Mutating a minibinder against a bacterial DIP1984 family protein

The target was a bacterial DIP1984 family protein: MKLAEALVQRSDITKRLEQLKARFLRNAKVQEGDEPAEDPASLLAEHDRLAADLQRMIARINRTNSRTAFDGGVLTDALAARDVLRLRQGAYRDLAEEATLTWLVGTRSEVRWRPMISVAAIQKTADALAKELRDLDSRVQEANWHTELID

The starting minibinder was: MTLLELLRAARRAKEEGDDDAAVSYFIRFMAELAAELGDEYYDELFDDDEDGGNFAAYMLRFMANFDYFDDRFYEAAEGGDKEELREVLEELIR

All structures and binding outcomes described here were computed rather than measured.

The first variant gave the binder histidine in place of Asp20, lysine in place of Ala31 and arginine in place of Ala56. On the target, Asp20 had touched His146, Ala31 had grazed Arg134 and Ser138, and Ala56 had rested against Ala4. With these mutations installed, the binder was predicted to be far inferior, so the starting design remained the baseline. No reliable bound arrangement emerged, perhaps because long, charged side chains did not fit where alanines had been.

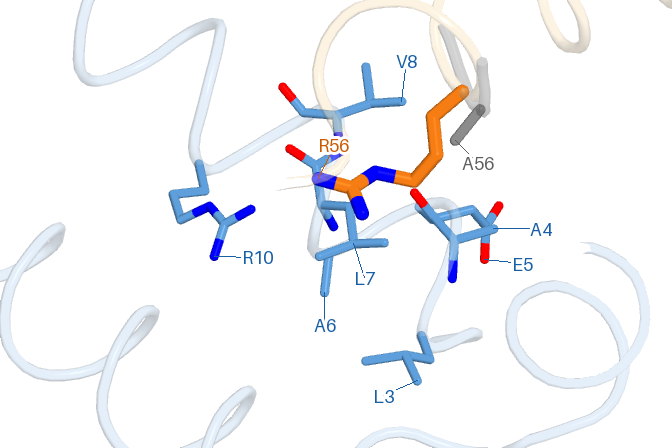
Arginine (orange) in place of Ala56 (gray), laid onto the baseline's pose, near target residues (blue) including Ala4, Leu7 and Val8. Dashes in these pictures mark polar contacts in a single prediction; the text goes by what most predictions agree on, which may be fewer bonds.

Next came tyrosine in place of Phe46, tryptophan in place of Asp48 and phenylalanine in place of Gly53. Phe46 had lain against target Asp137 and Gln141, its backbone bonded to target Arg86; the other two made only glancing contact. The computed association weakened. All three rings found contacts, with Tyr46 hydrogen-bonding to target Arg82 and Asp137, but binder Glu32 lost its salt bridge to target Arg134. The added bulk may have displaced existing interactions.

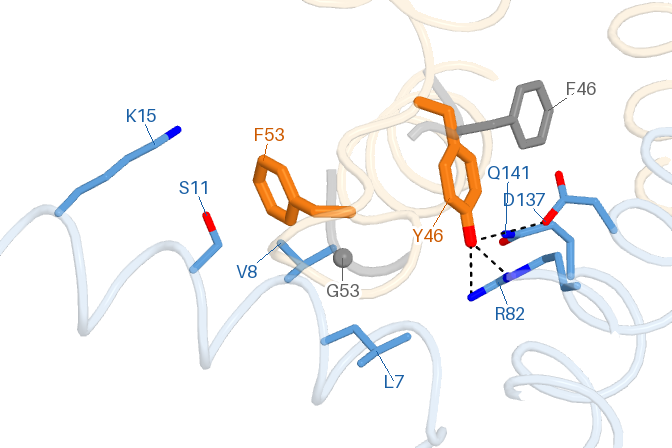
Tyrosine in place of Phe46 and phenylalanine in place of Gly53, with target Val8, Ser11, Arg82 and Asp137.

Tyrosine in place of Phe46 was then combined with glutamate in place of Asp20, the neighbor of target His146, and glycine in place of Asp39, which had paired with target Arg93. Predicted recognition of the target was poorer. Glu20 still reached His146, but Gly39 had no lasting partner and Tyr46 lacked the contact with target Gln141. Glycine removed a salt bridge and may also have loosened its helix.

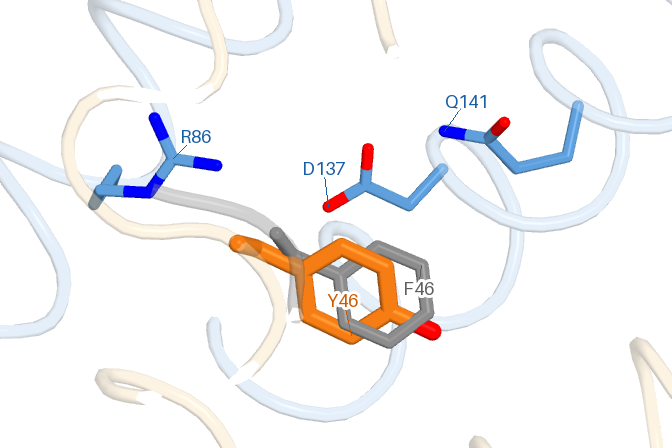
Tyrosine in place of Phe46, with target Arg86, Asp137 and Gln141.

The fourth variant had histidine in place of Ile27, threonine in place of Arg28 and aspartate in place of Glu32. Ile27 had nestled among target Ser138, Gln141, Glu142 and Trp145, while Arg28 and Glu32 formed salt bridges to target Asp135 and Arg134. According to the model, these mutations likely diminished binding greatly. The binder could not be placed with confidence, plausibly because one helix had given up both a hydrophobic anchor and its long charged side chains.

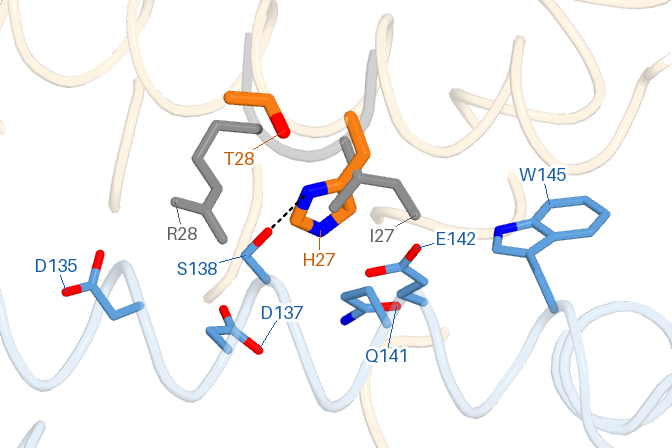
Histidine in place of Ile27 and threonine in place of Arg28, with target Asp135, Ser138, Glu142 and Trp145.

Another variant carried glutamine in place of Phe46, tryptophan in place of Asp47 and methionine in place of Ala56. Phe46 had covered target Asp137 and Gln141, Asp47 had paired with target Arg86, and Ala56 had met target Ala4. Introducing these mutations sharply lowered predicted binding and left no dependable complex. Losing the ring at position 46 or crowding position 56 could have been responsible.

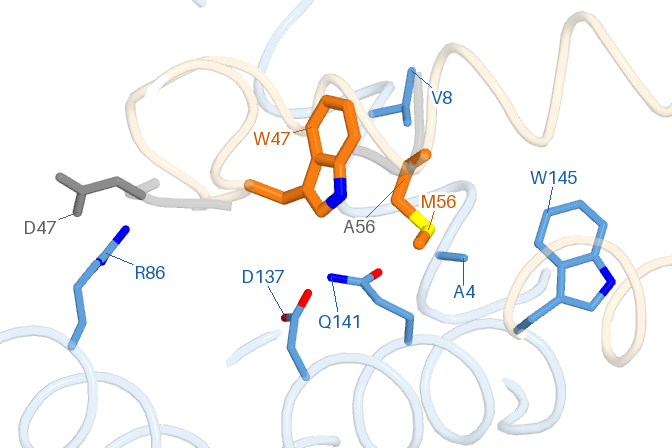
Methionine in place of Ala56 and tryptophan in place of Asp47, with target Ala4, Val8, Arg86 and Trp145.

The sixth variant put lysine in place of Ser24, glycine in place of Asp51 and phenylalanine in place of Gly53. On the target, Ser24 had touched Glu142 and His146, Asp51 had engaged Leu7, Arg10, Asn65, Leu79 and Asn144, and Gly53 had brushed Leu7 and Val8. Given these mutations, the model expected essentially unaltered binding, and they were not kept. Gly51 retained only the backbone hydrogen bond to Asn144. However, binder Glu50 took over the salt bridge to Arg10, and Phe53 settled against target Val8 and Ser11, which may have compensated.

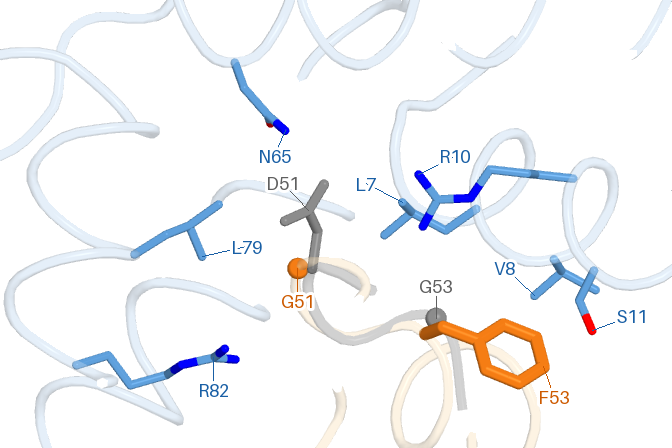
Glycine in place of Asp51 and phenylalanine in place of Gly53, with target Leu7, Val8, Arg10 and Ser11.

Alanine in place of Val23 was tried with serine in place of both Glu50 and Gly52. Val23 had leaned on target Trp145, the Glu50 backbone had bonded to target Arg10, and Gly52 had skimmed target Leu7, Arg82 and Gln141. The result was modelled as an inferior binder. Ala23 still touched Trp145, but Ser50 lost the backbone bond and salt bridges shifted elsewhere. Alanine probably covered less of the tryptophan, and the loop may have needed glycine's flexibility.

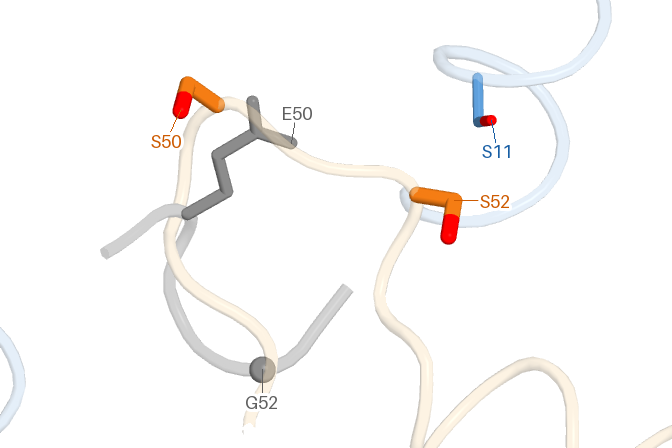
Serine in place of Gly52 and Glu50, near target Ser11, with the old binder laid onto the new pose.

Serine in place of Gly52 was also combined with glutamate in place of Asp20 and glutamine in place of Glu32, the partners of target His146 and Arg134, respectively. When these were applied, the predicted interaction weakened. Glu20 and Ser52 hardly reached the target, and neutral Gln32 could not keep the salt bridge. Binder Asp51 also lost target Leu79 and Asn144, suggesting that the adjacent serine disturbed the loop.

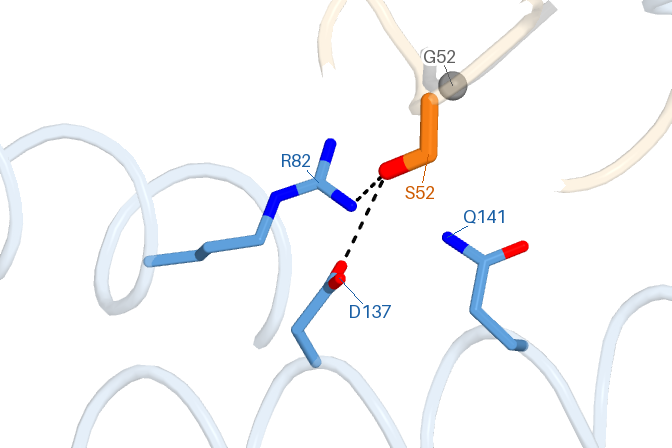
Serine in place of Gly52, with target Arg82, Asp137 and Gln141.

The ninth variant had alanine in place of Phe46 and valine in place of both Gly52 and Leu60. Gly52 had made only light contact, whereas Phe46 had rested on target Asp137 and Gln141, and Leu60 on target Val8 and Trp145. Computed recognition was much poorer, with no convincing placement on the target. Shrinking two hydrophobic side chains while stiffening the loop probably spoiled the fit.

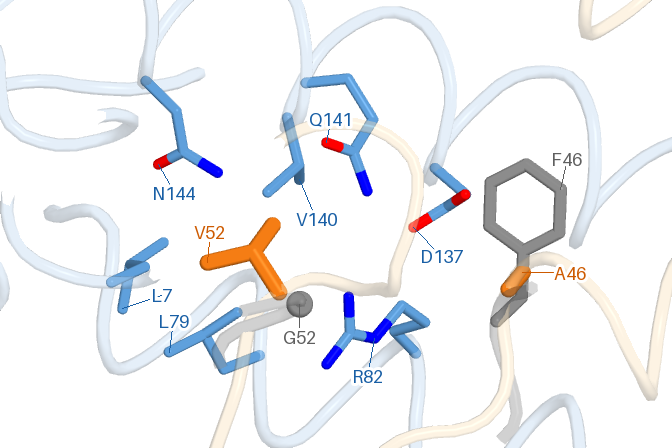
Valine in place of Gly52 and alanine in place of Phe46, with target Leu7, Arg82, Asp137 and Gln141.

Then came glycine in place of Asp47, tyrosine in place of Glu50 and leucine in place of Met59. The old residues had contacted target Arg86, Arg10 and Trp145, respectively. From what the model said, these mutations likely enhanced binding, and the variant became the baseline. The Gly47 backbone hydrogen-bonded to Arg86, which gained a salt bridge from binder Asp43. Tyr50 lay against target Leu79 and Asp83, and Leu59 stayed on Trp145. The loop may have settled more comfortably, although no single mutation could be credited.

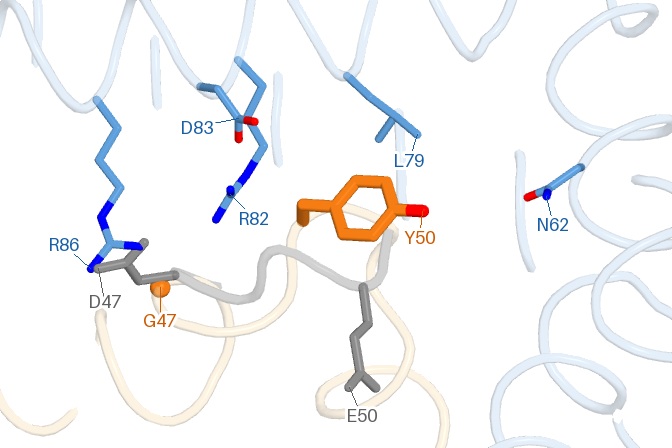
Tyrosine in place of Glu50 and glycine in place of Asp47, near target Leu79, Asp83 and Arg86, with the old binder laid onto the new pose.

That baseline received isoleucine in place of Val23, tyrosine in place of Asp70 and alanine in place of Glu75. Only Val23 had consistently touched the target, at Trp145. Introducing the three raised predicted binding, and all were carried forward. Ile23 remained on Trp145, while Tyr70 and Ala75 had no stable target partners. Elsewhere, binder Ser24 hydrogen-bonded to target Glu142, which lost a salt bridge to binder Arg28. Isoleucine may have covered the tryptophan better, but the other mutations could have acted through the fold.

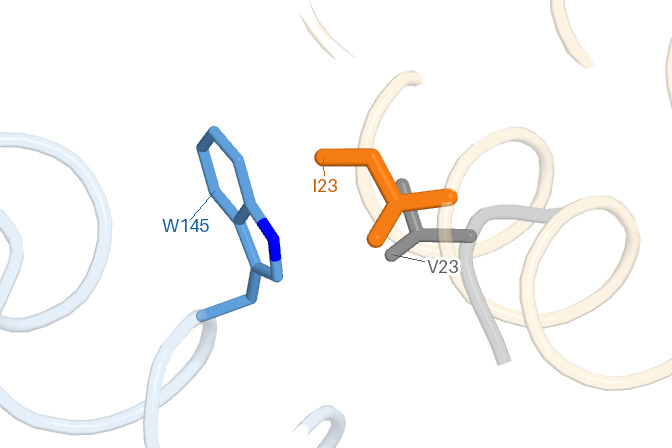
Isoleucine in place of Val23, beside target Trp145.

The twelfth variant put aspartate in place of Gly47, glutamine in place of Asp48 and glutamate in place of Gly52. On the target, the Gly47 backbone had bonded to Arg82 and Arg86, Asp48 had paired with Arg86, and Gly52 had grazed Leu7 and Asn144. The model expected greatly diminished binding. Glu52 gained a salt bridge to Arg82 and hydrogen bonds to target Gln141 and Asn144, but Asp47 and Gln48 disengaged. The new bonds apparently could not make up for the loop's lost grip.

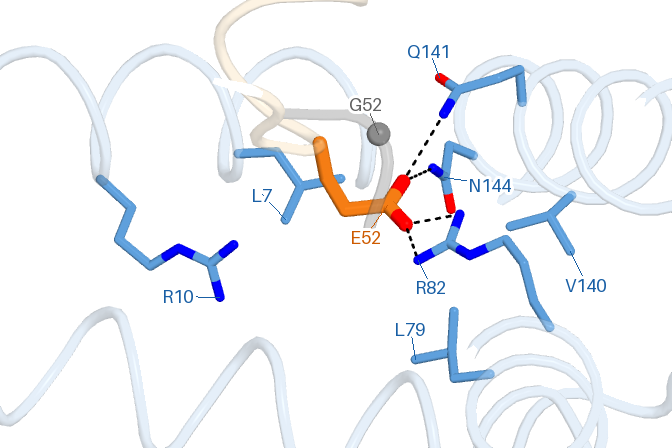
Glutamate in place of Gly52, with target Leu7, Arg82, Gln141 and Asn144.

Next were tyrosine in place of Ala31, alanine in place of Gly47 and isoleucine in place of Phe55. Ala31 had brushed target Arg134 and Ser138, Gly47 had held target Arg82 and Arg86, and Phe55 had lain on target Gln141. With these installed, the binder was predicted to be markedly inferior. Tyr31 pressed against the target helix from Arg134 to Gln141 and Ile55 kept its partner, but Ala47 lost the backbone bonds. Those bonds may have depended on a loop shape that suited glycine.

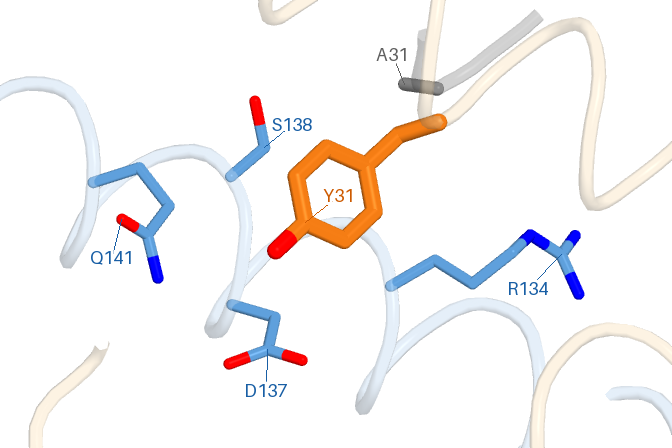
Tyrosine in place of Ala31, with target Arg134, Asp137, Ser138 and Gln141.

The fourteenth variant carried phenylalanine in place of Ile23, tyrosine in place of Asp43 and asparagine in place of Phe55. Their target partners had been Trp145, Arg86 and Gln141, respectively. When these mutations were applied, the computed association weakened severely. Phe23 and Asn55 kept the same neighbors, while Tyr43 traded the salt bridge for contact with target Leu133. Losing that charge pair and the broad ring at position 55 may both have mattered.

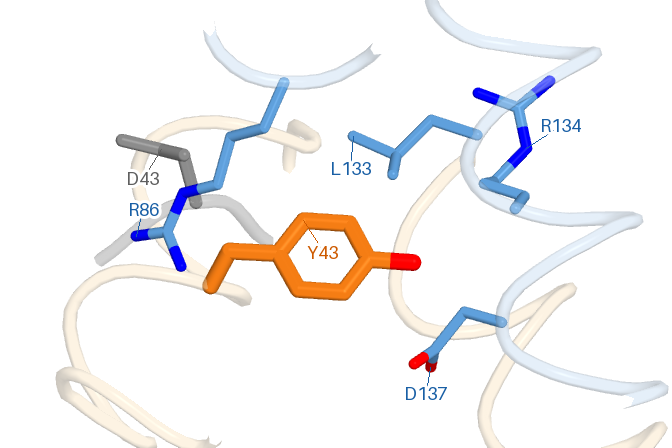
Tyrosine in place of Asp43, with target Arg86, Leu133, Arg134 and Asp137.

Leucine in place of Ala31, arginine in place of Ala34 and glutamine in place of Ala56 followed. The first two alanines had lightly touched target Arg134, and Ala56 had sat against target Ala4 and Trp145. In this variant, predicted recognition was far poorer, and no trustworthy complex formed in the model. As with the earlier enlargements of Ala31 and Ala56, crowding was a plausible cause.

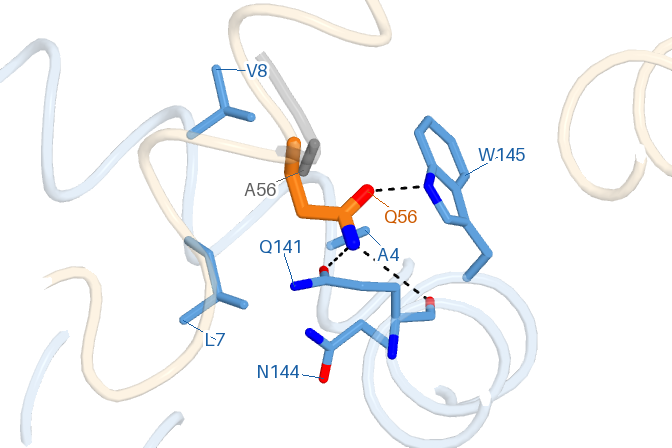
Glutamine in place of Ala56, with target Ala4, Leu7, Val8 and Trp145.

The sixteenth variant had only arginine in place of Leu60, which had rested on target Val8 and Trp145. According to the model, this likely diminished binding by a wide margin. Arg60 kept Val8 but lost Trp145, and contacts shifted along other binder helices. Here the loss could be assigned to one mutation, probably because it brought a charge into a hydrophobic patch.

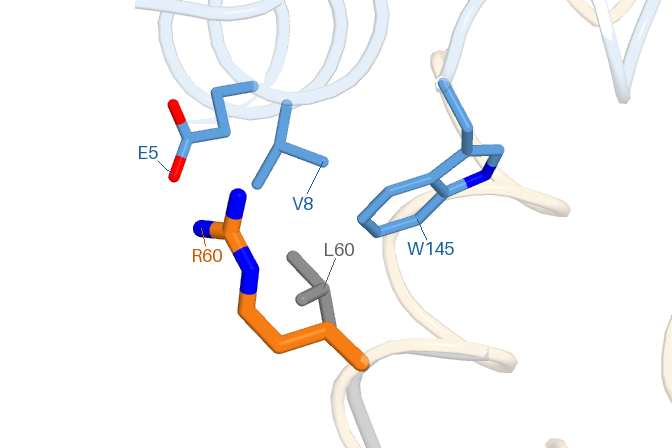
Arginine in place of Leu60, with target Glu5, Val8 and Trp145.

Another single mutation put phenylalanine in place of Met63, which had no persistent contact with the target. Introducing it raised predicted binding, and this became the baseline. Phe63 made no persistent contact either, so the interface did not explain the gain. Firmer packing within the binder was one possibility.

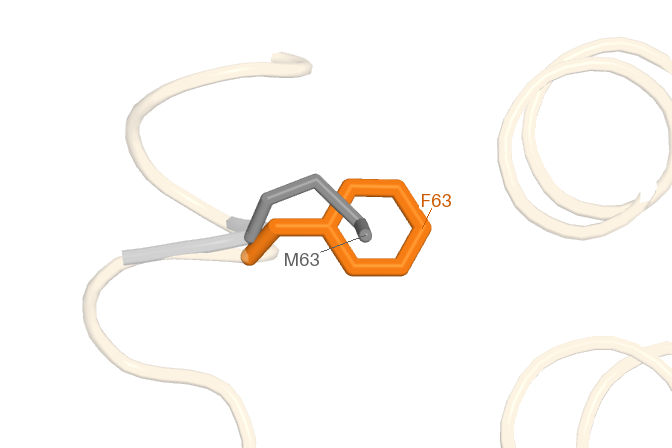
Phenylalanine in place of Met63, with no target residue near enough to draw.

The eighteenth variant had alanine in place of Glu16, valine in place of Ile27 and aspartate in place of Tyr50. Glu16 had lacked a regular target partner, Ile27 had touched target Ser138, Gln141 and Glu142, and Tyr50 had lain on target Asp83. Given these mutations, the model expected much diminished binding. Ala16 stayed unengaged and Val27 kept the same neighbors, but Asp50 left Asp83 and bonded through its backbone to target Arg10. Binder Asp39 also lost its salt bridge to target Arg134. Repulsion from Asp83 and thinner packing at position 27 may have contributed.

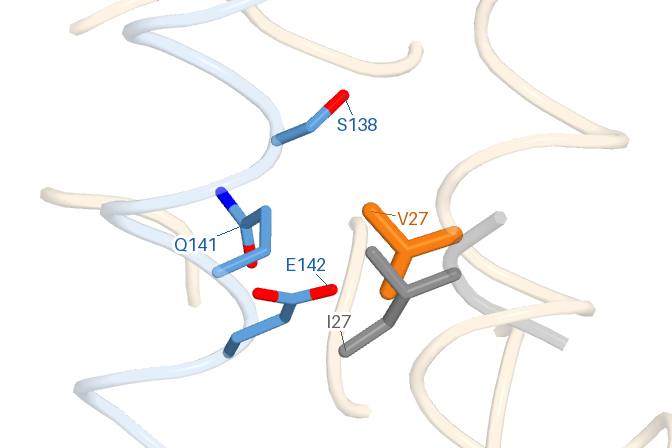
Valine in place of Ile27, with target Ser138, Gln141 and Glu142.

The best design overall was the seventeenth variant, predicted to bind far better than the start and with a confidently modelled interface. It had acquired Ile23, Gly47, Tyr50, Leu59, Phe63, Tyr70 and Ala75.

Its sequence was: MTLLELLRAARRAKEEGDDDAAISYFIRFMAELAAELGDEYYDELFGDDYDGGNFAAYLLRFFANFDYFYDRFYAAAEGGDKEELREVLEELIR

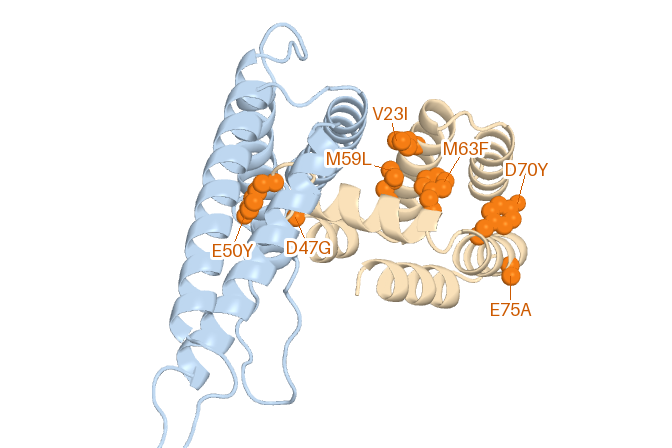
The final complex, with the target pale blue, the binder pale orange and side chains that differ from the start as orange spheres.

Against this target, the predictions favored hydrophobic cover for Trp145 and nearby Val8, supplied by binder Ile23, Leu59 and Leu60, with a small Ala56 against target Ala4. Along the target helix from Leu133 to Glu142, they favored substantial aliphatic or aromatic side chains, as in binder Ile27, Tyr42 and Phe55. The target's Arg10, Arg86 and Arg134 were met by the binder's acidic Asp39, Asp43, Asp48 and Asp51, though Asp51 was replaceable in one combination. In and beside the binder's loop, the preferred arrangement had the backbones of Phe46 and Gly47 bonded to target Arg82, and an aromatic Tyr50 over target Asp83. Phe63 helped without steady contact.

The clearest thing to avoid was arginine at binder position 60. The predictions also disfavored every variant that enlarged Ala31, Gly52 or Ala56, or replaced Ile27, Phe46, Gly47 or Phe55, although those mutations always came with others. Overall, they favored preserving the close fit and flexible loop over adding bulk to gain contacts.